# Mutating a nanobody against an HTH cro/C1-type protein

The target is an HTH cro/C1-type domain-containing protein, a member of a helix-turn-helix family known for binding DNA.

Target sequence: MTYTIELLNMVKAKYDLASDYQLSKKLGVSTSRVSNWMKEKSSMDWDMAFQVADLLGMDDQKVVYGLLEDKYENPRLINVLSEGRTA

The binder is a nanobody (VHH) of 121 residues, starting from: QVQLVETGGGLVQPGGSLRLSCTASGYFDSSTSYNWVRQAPGKGLEWLSGIFEERGKIYYVDSVKGRFTISRDNAKNTLYLQMNSLQPDDTAVYFCARELTSDDDSNKVYWGQGTQVTVSS

This is the structural model for those sequences.
């Protein structure tokens, strides 16, 4: 499960959104974009990450850093990012 | 296909300055963010700064705030990072990254290949 999906599930839970459609309306994005994120075909864009951090009351730098893992397709680099985040 | 090419890296003495450029080529629909990220030897990636069009914000991590300035020139399709007061700890490979949303409702991040910055006396 990607960090993108973790964040999206937290938004759904916090705002009692029963569907990905309701989530798409909450975030102001198309249902296709939400579907692509939930299917791991793409990751949440960094600009949206700031909106999501605000909605969740999270540190926006931590959200942006966490999304780096979703945006690299090199497995070696993904492992380095995970270690950097936990450090 | 979108290609990003970083230039402007090199060897500089402590306290010195460099300006990195990131020029995009190929077809763009739109970019939603323009970012600089670096990787120091033996460390993970560090996000440094970004321009976020939809929020109208420019953002810097604390470690570079006041020393680094991000800017862009739309006519040249180029992103810049002006780096002043460089210190040995700024030694890293510097990458630019752009995020785009296309007409197929997907978003994708494009990365440059990186440019080496070495700060050493």
């Amino acid at each position: 499960m990607t960090y993108t999906i973790e964040l999206l599930n937290m938004v759904k839970a916090k705002y009692d959104l029963a569907s990905d459609y309701q989530l798409s309306k909450k975030l102001g994005v198309s249902t296709s974009r939400v579907s692509n994120w939930m299917k791991e075909k793409s990751s949440m864009d960094w600009d949206m990450a700031f909106q999501v951090a605000d909605l969740l009351g999270m540190d926006d730098q931590k959200v942006v850093y966490g999304l780096l893992e979703d945006k690299y397709e090199n497995p070696r680099l993904i492992n380095v990012l995970s270690e950097g985040r936990t450090a | 296909q979108v290609q990003l090419v970083e230039t402007g890296g090199g060897l500089v003495q402590p306290g010195g300055s460099l300006r990195l450029s990131c020029t995009a080529s190929g077809y763009f629909d739109s970019s939603t963010s323009y970012n600089w990220v670096r990787q120091a030897p033996g460390k993970g990636l560090e996000w440094l700064s970004g321009i976020f069009e939809e929020r109208g914000k420019i953002y810097y991590v604390d470690s570079v705030k006041g020393r680094f300035t991000i800017s862009r020139d739309n006519a040249k399709n180029t992103l810049y990072l002006q780096m002043n007061s460089l210190q040995p700890d700024d030694t890293a490979v510097y990458f630019c990254a752009r995020e785009l949303t296309s007409d197929d409702d997907s978003n994708k991040v494009y990365w440059g290949q990186g440019t080496q910055v070495t700060v050493s006396s």

Numbering runs sequentially along each chain and follows no antibody scheme. All structures are models, and calculation alone decides whether a mutation helps, harms or leaves binding as it was.

The site has a hydrophobic face, formed by target W46, F50, V64, L68 and Y72 and bordered by the charged D45, D47, D54 and K71. The starting nanobody covers it with framework residues L45, W47 and W111 and with F52 and Y59 of CDR2. CDR3 reaches into a more polar stretch, from target S30 to S43. Each candidate is compared with the template, the best design so far.

## Candidate 1: S106→L

With S106→L in CDR3, predicted affinity increases. The serine only grazes target N36, whereas leucine lies against N36, K41 and S42. Binder D104 gains a backbone hydrogen bond to target N36, while binder N107 loses its bond to the target S43 backbone. Even polar residues offer carbon atoms to cover, which probably suits the larger side chain. L106 joins the template.

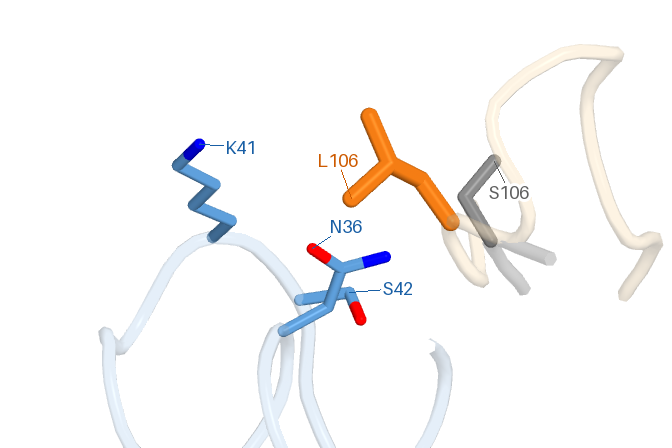
S106→L beside target N36, K41 and S42, with the old side chain in gray, the new one in orange and target residues in blue. Only one of the repeated predictions is pictured each time, with dashes for its possible hydrogen bonds; the description keeps to bonds found in a majority of the models.

## Candidate 2: N35→W

The CDR1 mutation N35→W is expected to give a weaker binder. Both side chains rest on target W46, but with tryptophan present, binder E99 loses its hydrogen bond to the W46 backbone. The bulky ring may crowd that spot, and gains elsewhere, including a bond from binder Y59 to target D60, do not compensate.

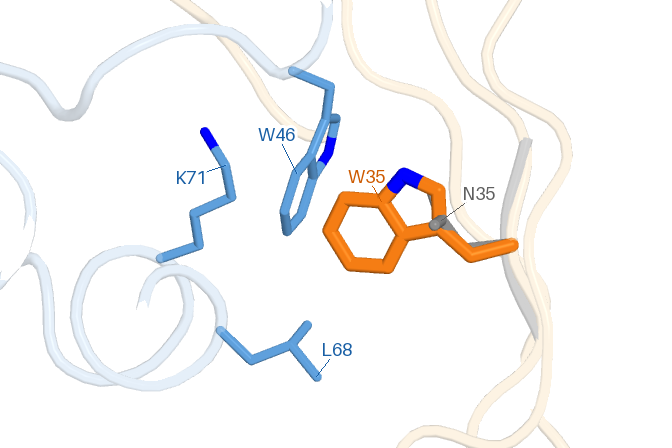
N35→W near target W46, L68 and K71, with the old binder laid onto the new pose.

## Candidate 3: N35→S and E99→I

Pairing N35→S with E99→I in CDR3 is inferior by the score. The candidate cannot be placed reliably, so only the old contacts are informative. Binder N35 touches target W46, while E99 hydrogen-bonds to the W46 backbone and forms a salt bridge with target K71. Isoleucine can make neither polar interaction, a plausible cost, though the serine may contribute too.

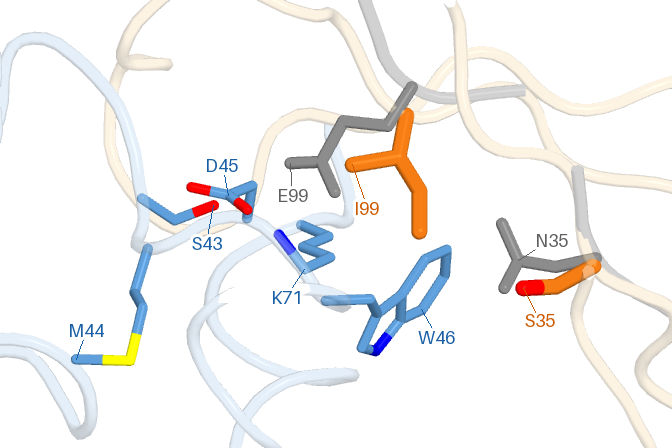
E99→I and N35→S laid onto the earlier pose, near target D45, W46 and K71.

## Candidate 4: V109→L

Predicted affinity decreases with V109→L in CDR3. Valine sits against target W46 and K71, and the leucine variant has no dependable binding geometry. Leucine is longer and branches farther from the backbone, so it may fit poorly despite being hydrophobic.

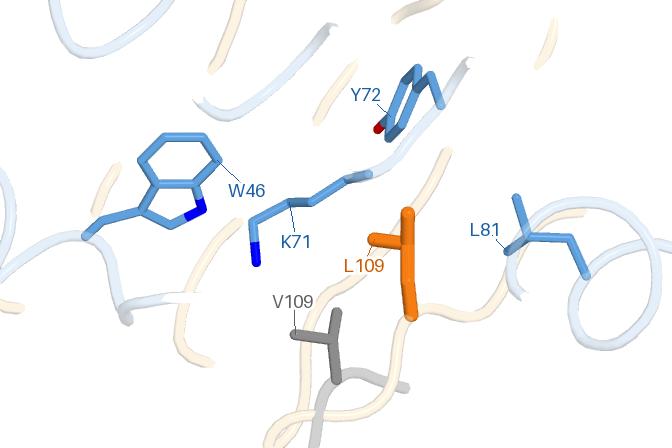
V109→L with target W46, K71, Y72 and L81.

## Candidate 5: T32→S and N107→T

T32→S in CDR1 together with N107→T in CDR3 is superior by the score. Position 32 makes no lasting target contact in either form. T107 keeps the asparagine's hydrogen bonds to target W37 and S42, adds one to the S43 backbone and leans on D45. Binder D62 also gains a bond to target Q61, although binder E99 now sits near the like charge of D45. A closer fit at 107 seems the likelier cause, but neither mutation is tested alone. Both are carried forward.

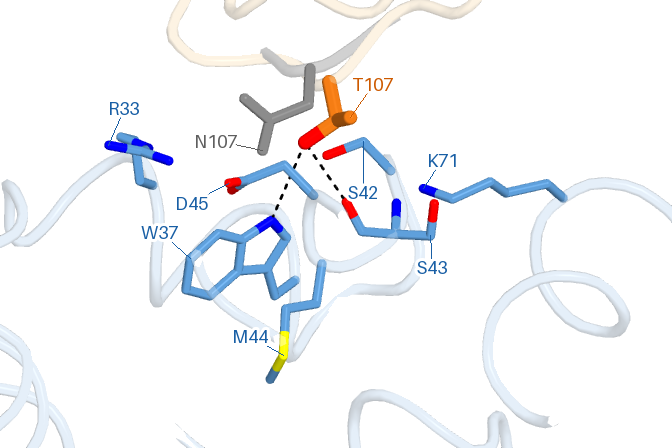
N107→T among target W37, S42, S43 and D45.

## Candidate 6: R55→E and D105→S

Combining R55→E in CDR2 with D105→S in CDR3 is expected to make a much weaker binder. R55 forms a salt bridge with target D47, whereas glutamate loses contact, presumably repelled by that acid. S105 stays against target S32 and R33 and keeps the backbone bond to N36, but lacks the aspartate's hydrogen bonds to S30 and S32. The two effects cannot be separated.

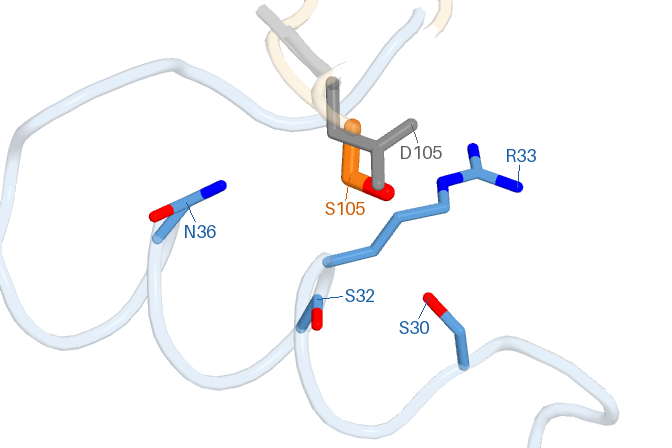
D105→S beside target S30, S32, R33 and N36.

## Candidate 7: F52→M and E54→S

When CDR2 takes F52→M and E54→S, predicted affinity decreases. Methionine retains the ring's contacts with target W46 and F50 but not D47. S54 hydrogen-bonds to D47, where the glutamate had no stable partner, and binder R55 moves its salt bridge from target D47 to target D54. This exchange of partners may be unfavorable, but either mutation could be responsible.

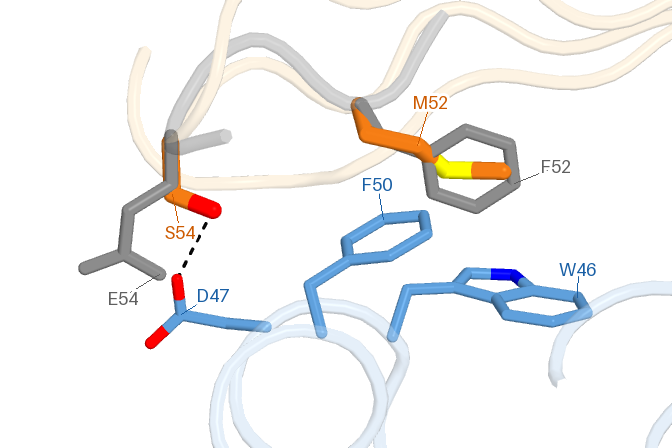
F52→M and E54→S near target W46, D47 and F50, with the old binder laid onto the new pose.

## Candidate 8: T101→I and V109→I

The CDR3 pair T101→I and V109→I is expected to yield a stronger binder. I101 keeps the threonine's contact with target R33 and extends to D45. In this template V109 only brushes target K71, while isoleucine settles against both K71 and W46. Both new side chains add hydrocarbon while preserving β-branching, which may fill space without disturbing the loop. They enter the template together.

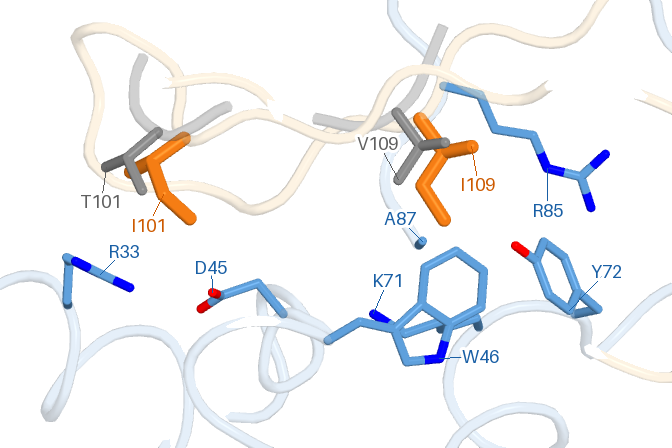
V109→I and T101→I with target R33, D45, W46 and K71.

## Candidate 9: E54→S and K57→R

E54→S with K57→R, both in CDR2, is far inferior by the score. Neither original residue engages the target consistently. S54 now hydrogen-bonds to target D47, and R57 lies on target F50 with salt bridges to D54 and D60. These apparently favorable contacts do not explain the result.

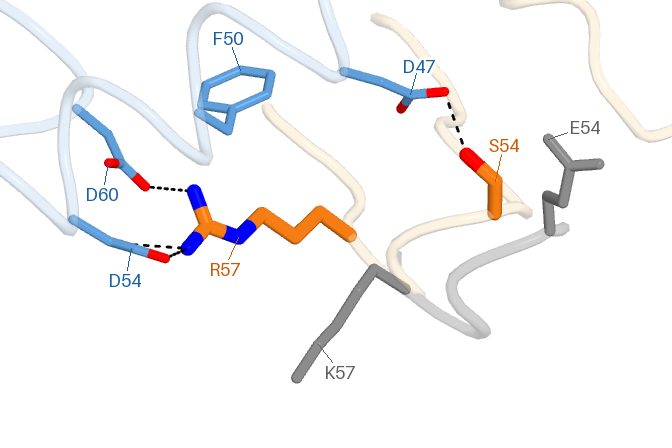
K57→R and E54→S with target D47, F50, D54 and D60.

## Candidate 10: E53→W and E54→S

Predicted affinity decreases sharply with E53→W and E54→S in CDR2. Like the glutamates, W53 finds no stable partner, and S54 only skims target D47. The nanobody shifts, so binder N35 and W47 leave target W46 and binder L45 leaves target Y72, while binder S33 and V37 move onto those respective rings. The rearranged hydrophobic face may fit less well.

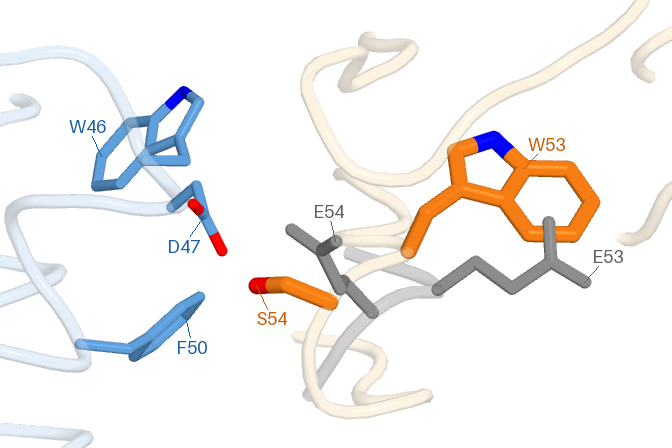
E54→S and E53→W near target W46, D47 and F50, with the old binder laid onto the new pose.

## Candidate 11: E54→S

On its own, E54→S is expected to produce a weaker binder. Serine gains the hydrogen bond to target D47, but binder R55 loses contact with target Q51. The glutamate, despite having no steady contact, may help position CDR2. This mutation could therefore account for part of the losses in candidates 7, 9 and 10.

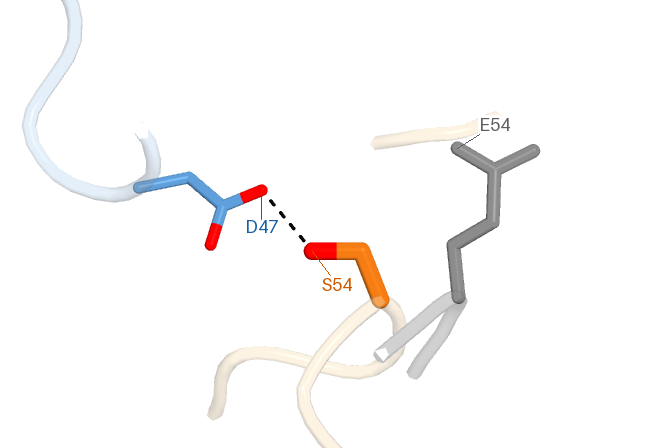
E54→S next to target D47.

## Candidate 12: R55→K and T107→R

The candidate carrying R55→K and T107→R is markedly inferior by the score. No reliable pose emerges. In the template, R55 pairs with target D47 and touches Q51, while T107 nestles against target S42, S43 and D45. Lysine keeps the charge but lacks arginine's broad hydrogen-bonding group, and arginine may be too large at 107. Either could matter.

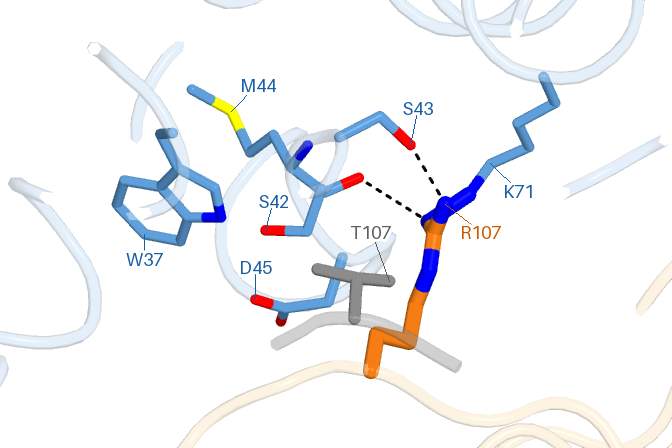
T107→R among target W37, S42, S43 and D45.

## Candidate 13: F52→G and T107→N

With F52→G and the reversion T107→N, predicted affinity decreases greatly. Again the complex cannot be modelled with confidence. Glycine removes the side chain covering target W46, D47 and F50, and asparagine may loosen the fit at target S43 and D45. Earlier templates accommodate N107, so the empty space at 52 is the stronger suspect, though it is not isolated.

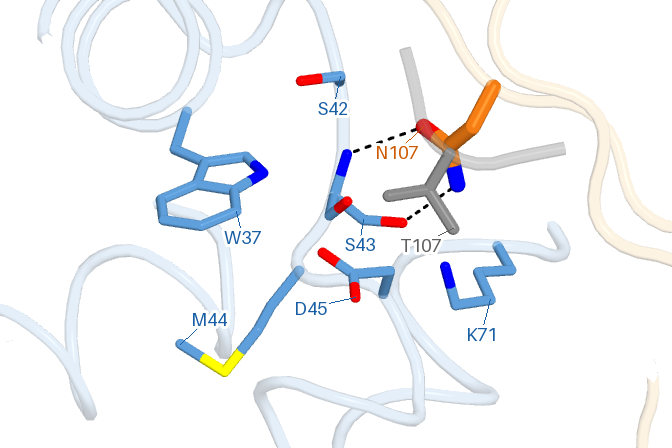
T107→N with target W37, S42, S43 and D45.

## Candidate 14: D105→T and Y110→F

A far weaker binder is expected from D105→T plus Y110→F in CDR3. Threonine loses the aspartate's hold on target S30, S32, R33 and N36, and position 110 has no persistent contact before or after. The pose shifts, and binder I101 leaves target R33, binder E99 no longer rests on target W46, and binder D104 loses its backbone bond to target N36. A β-branched residue at 105 may distort the loop, although Y110→F could also play a part.

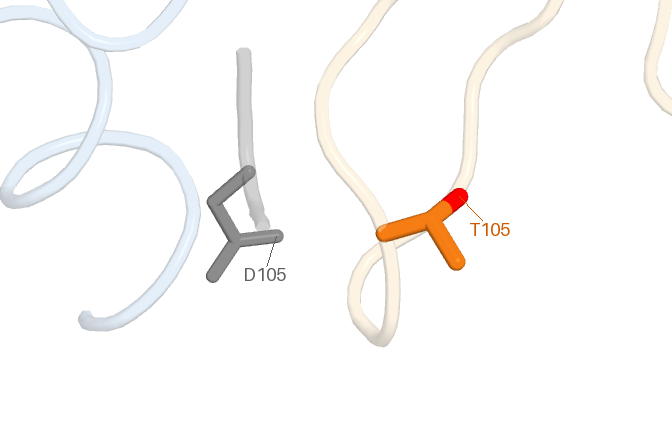
D105→T with the old binder laid onto the new pose and no target residue close enough to draw.

## Candidate 15: F52→M and D105→G

With F52→M and D105→G, predicted affinity increases greatly. Methionine covers target W46, D47 and F50, as phenylalanine does. Glycine gives up the contacts with target S30, S32 and R33 but preserves the backbone hydrogen bond to N36.

The nanobody resettles, bringing its V37 onto target Y72, its K108 onto target L81 and its T107 side chain into a hydrogen bond with target S42. Some contacts go, including that of binder N35 with target W46. Glycine's flexibility may allow this new seating, but the credit belongs to the pair, and both join the template.

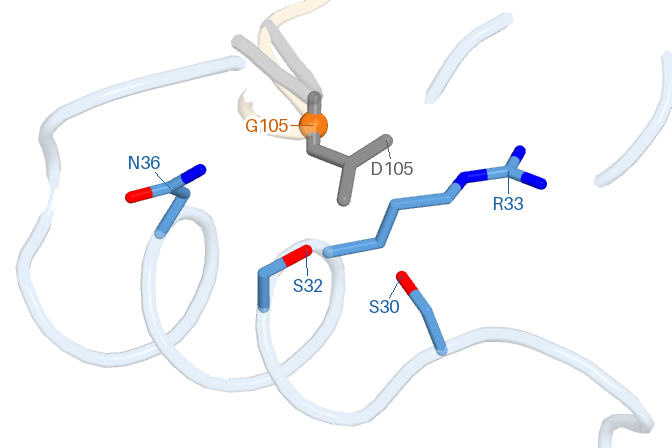
D105→G beside target S30, S32, R33 and N36.

## Candidate 16: M52→L and E53→K

M52→L with E53→K in CDR2 proves far inferior by the score. Leucine keeps only target D47, losing W46 and F50, while K53 hardly reaches D47 from a previously unengaged position. The pose moves, breaking the salt bridge from binder R55 to D47 and taking binder V37 off target Y72. Leucine may lack the reach of methionine or phenylalanine, or the charge reversal may displace the loop.

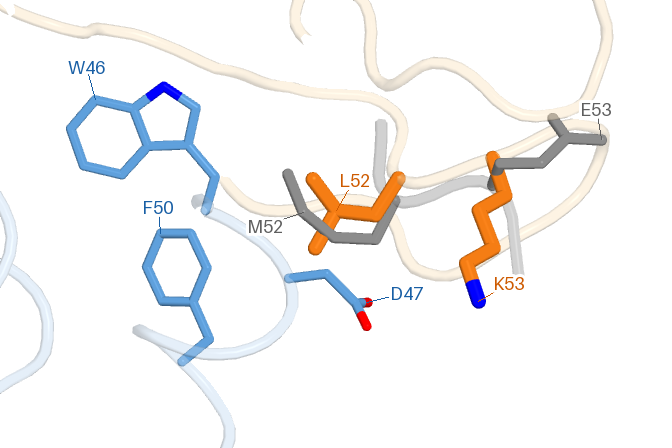
M52→L and E53→K with target W46, D47 and F50.

## Candidate 17: F28→T and I109→V

F28→T in CDR1 with the reversion I109→V is expected to give a weaker binder. Neither residue at 28 holds a target contact. In this template, I109 makes main-chain hydrogen bonds with the backbone of target L81 and E83, which valine loses as the pose shifts. Binder K108 also leaves target L81, and binder F95 leaves target R85. Valine has the same backbone, so isoleucine may act by seating this segment, though an indirect effect of F28→T remains possible. The template is unchanged.

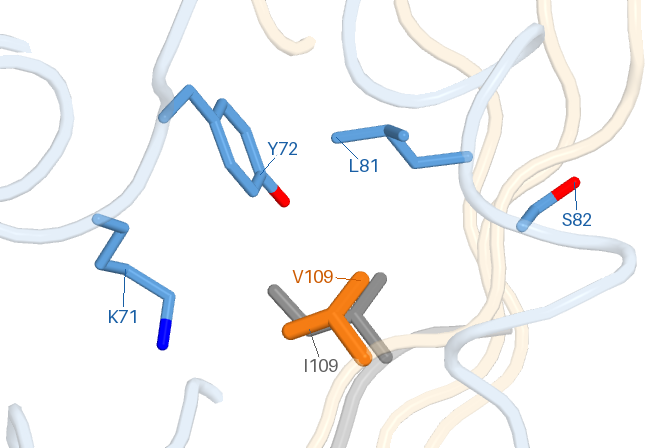
I109→V near target K71, Y72, L81 and S82.

## The resulting design: T32→S, F52→M, T101→I, D105→G, S106→L, N107→T and V109→I

Candidate 15 is the best overall and is expected to be a much stronger binder than the starting nanobody. Its interface is predicted with confidence.

Final sequence: QVQLVETGGGLVQPGGSLRLSCTASGYFDSSSSYNWVRQAPGKGLEWLSGIMEERGKIYYVDSVKGRFTISRDNAKNTLYLQMNSLQPDDTAVYFCARELISDDGLTKIYWGQGTQVTVSS

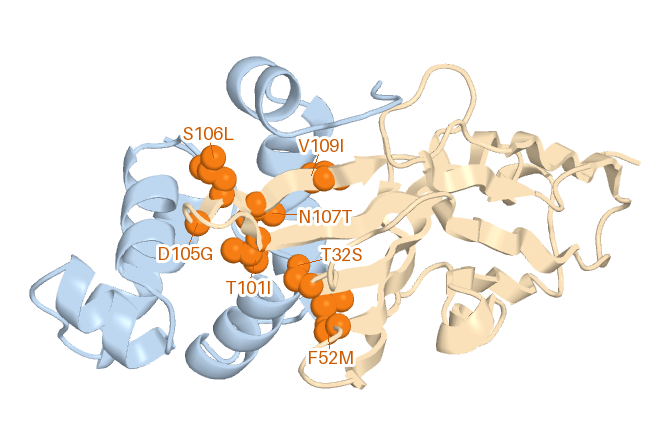
The whole final complex, with the target in pale blue, the binder in pale orange and side chains that differ from the start as orange spheres.

## What this target wants from a binder

The predictions favor hydrophobic cover over target W46, F50, V64 and Y72, supplied by binder V37, L45, W47, M52, Y59 and W111. Methionine or phenylalanine at 52 reaches both W46 and F50, whereas candidates containing glycine or leucine there fare poorly. At the edge of this face, the favored design keeps salt bridges from binder R55 to target D47 and from binder E99 to target K71.

In CDR3, the models prefer leucine at 106 against target N36 and K41, a compact threonine at 107 bonding to target S42 and S43, and isoleucines at 101 and 109. Glycine at 105 does well alongside M52. Much of this region's hold comes through its backbone, with binder 104 and 105 bonding to target N36, and binder 109 and 111 to the target's L81 to E83 stretch. Among the retained mutations, only S106→L is tested alone.

The predictions argue against tryptophan at 35, leucine at 109 and serine at 54 and, on evidence from paired mutations, against an acid at 55, threonine at 105 and arginine at 107. Extra polar contacts are no guarantee either, since the candidates that add them from binder positions 54 and 57 all have lower predicted affinity.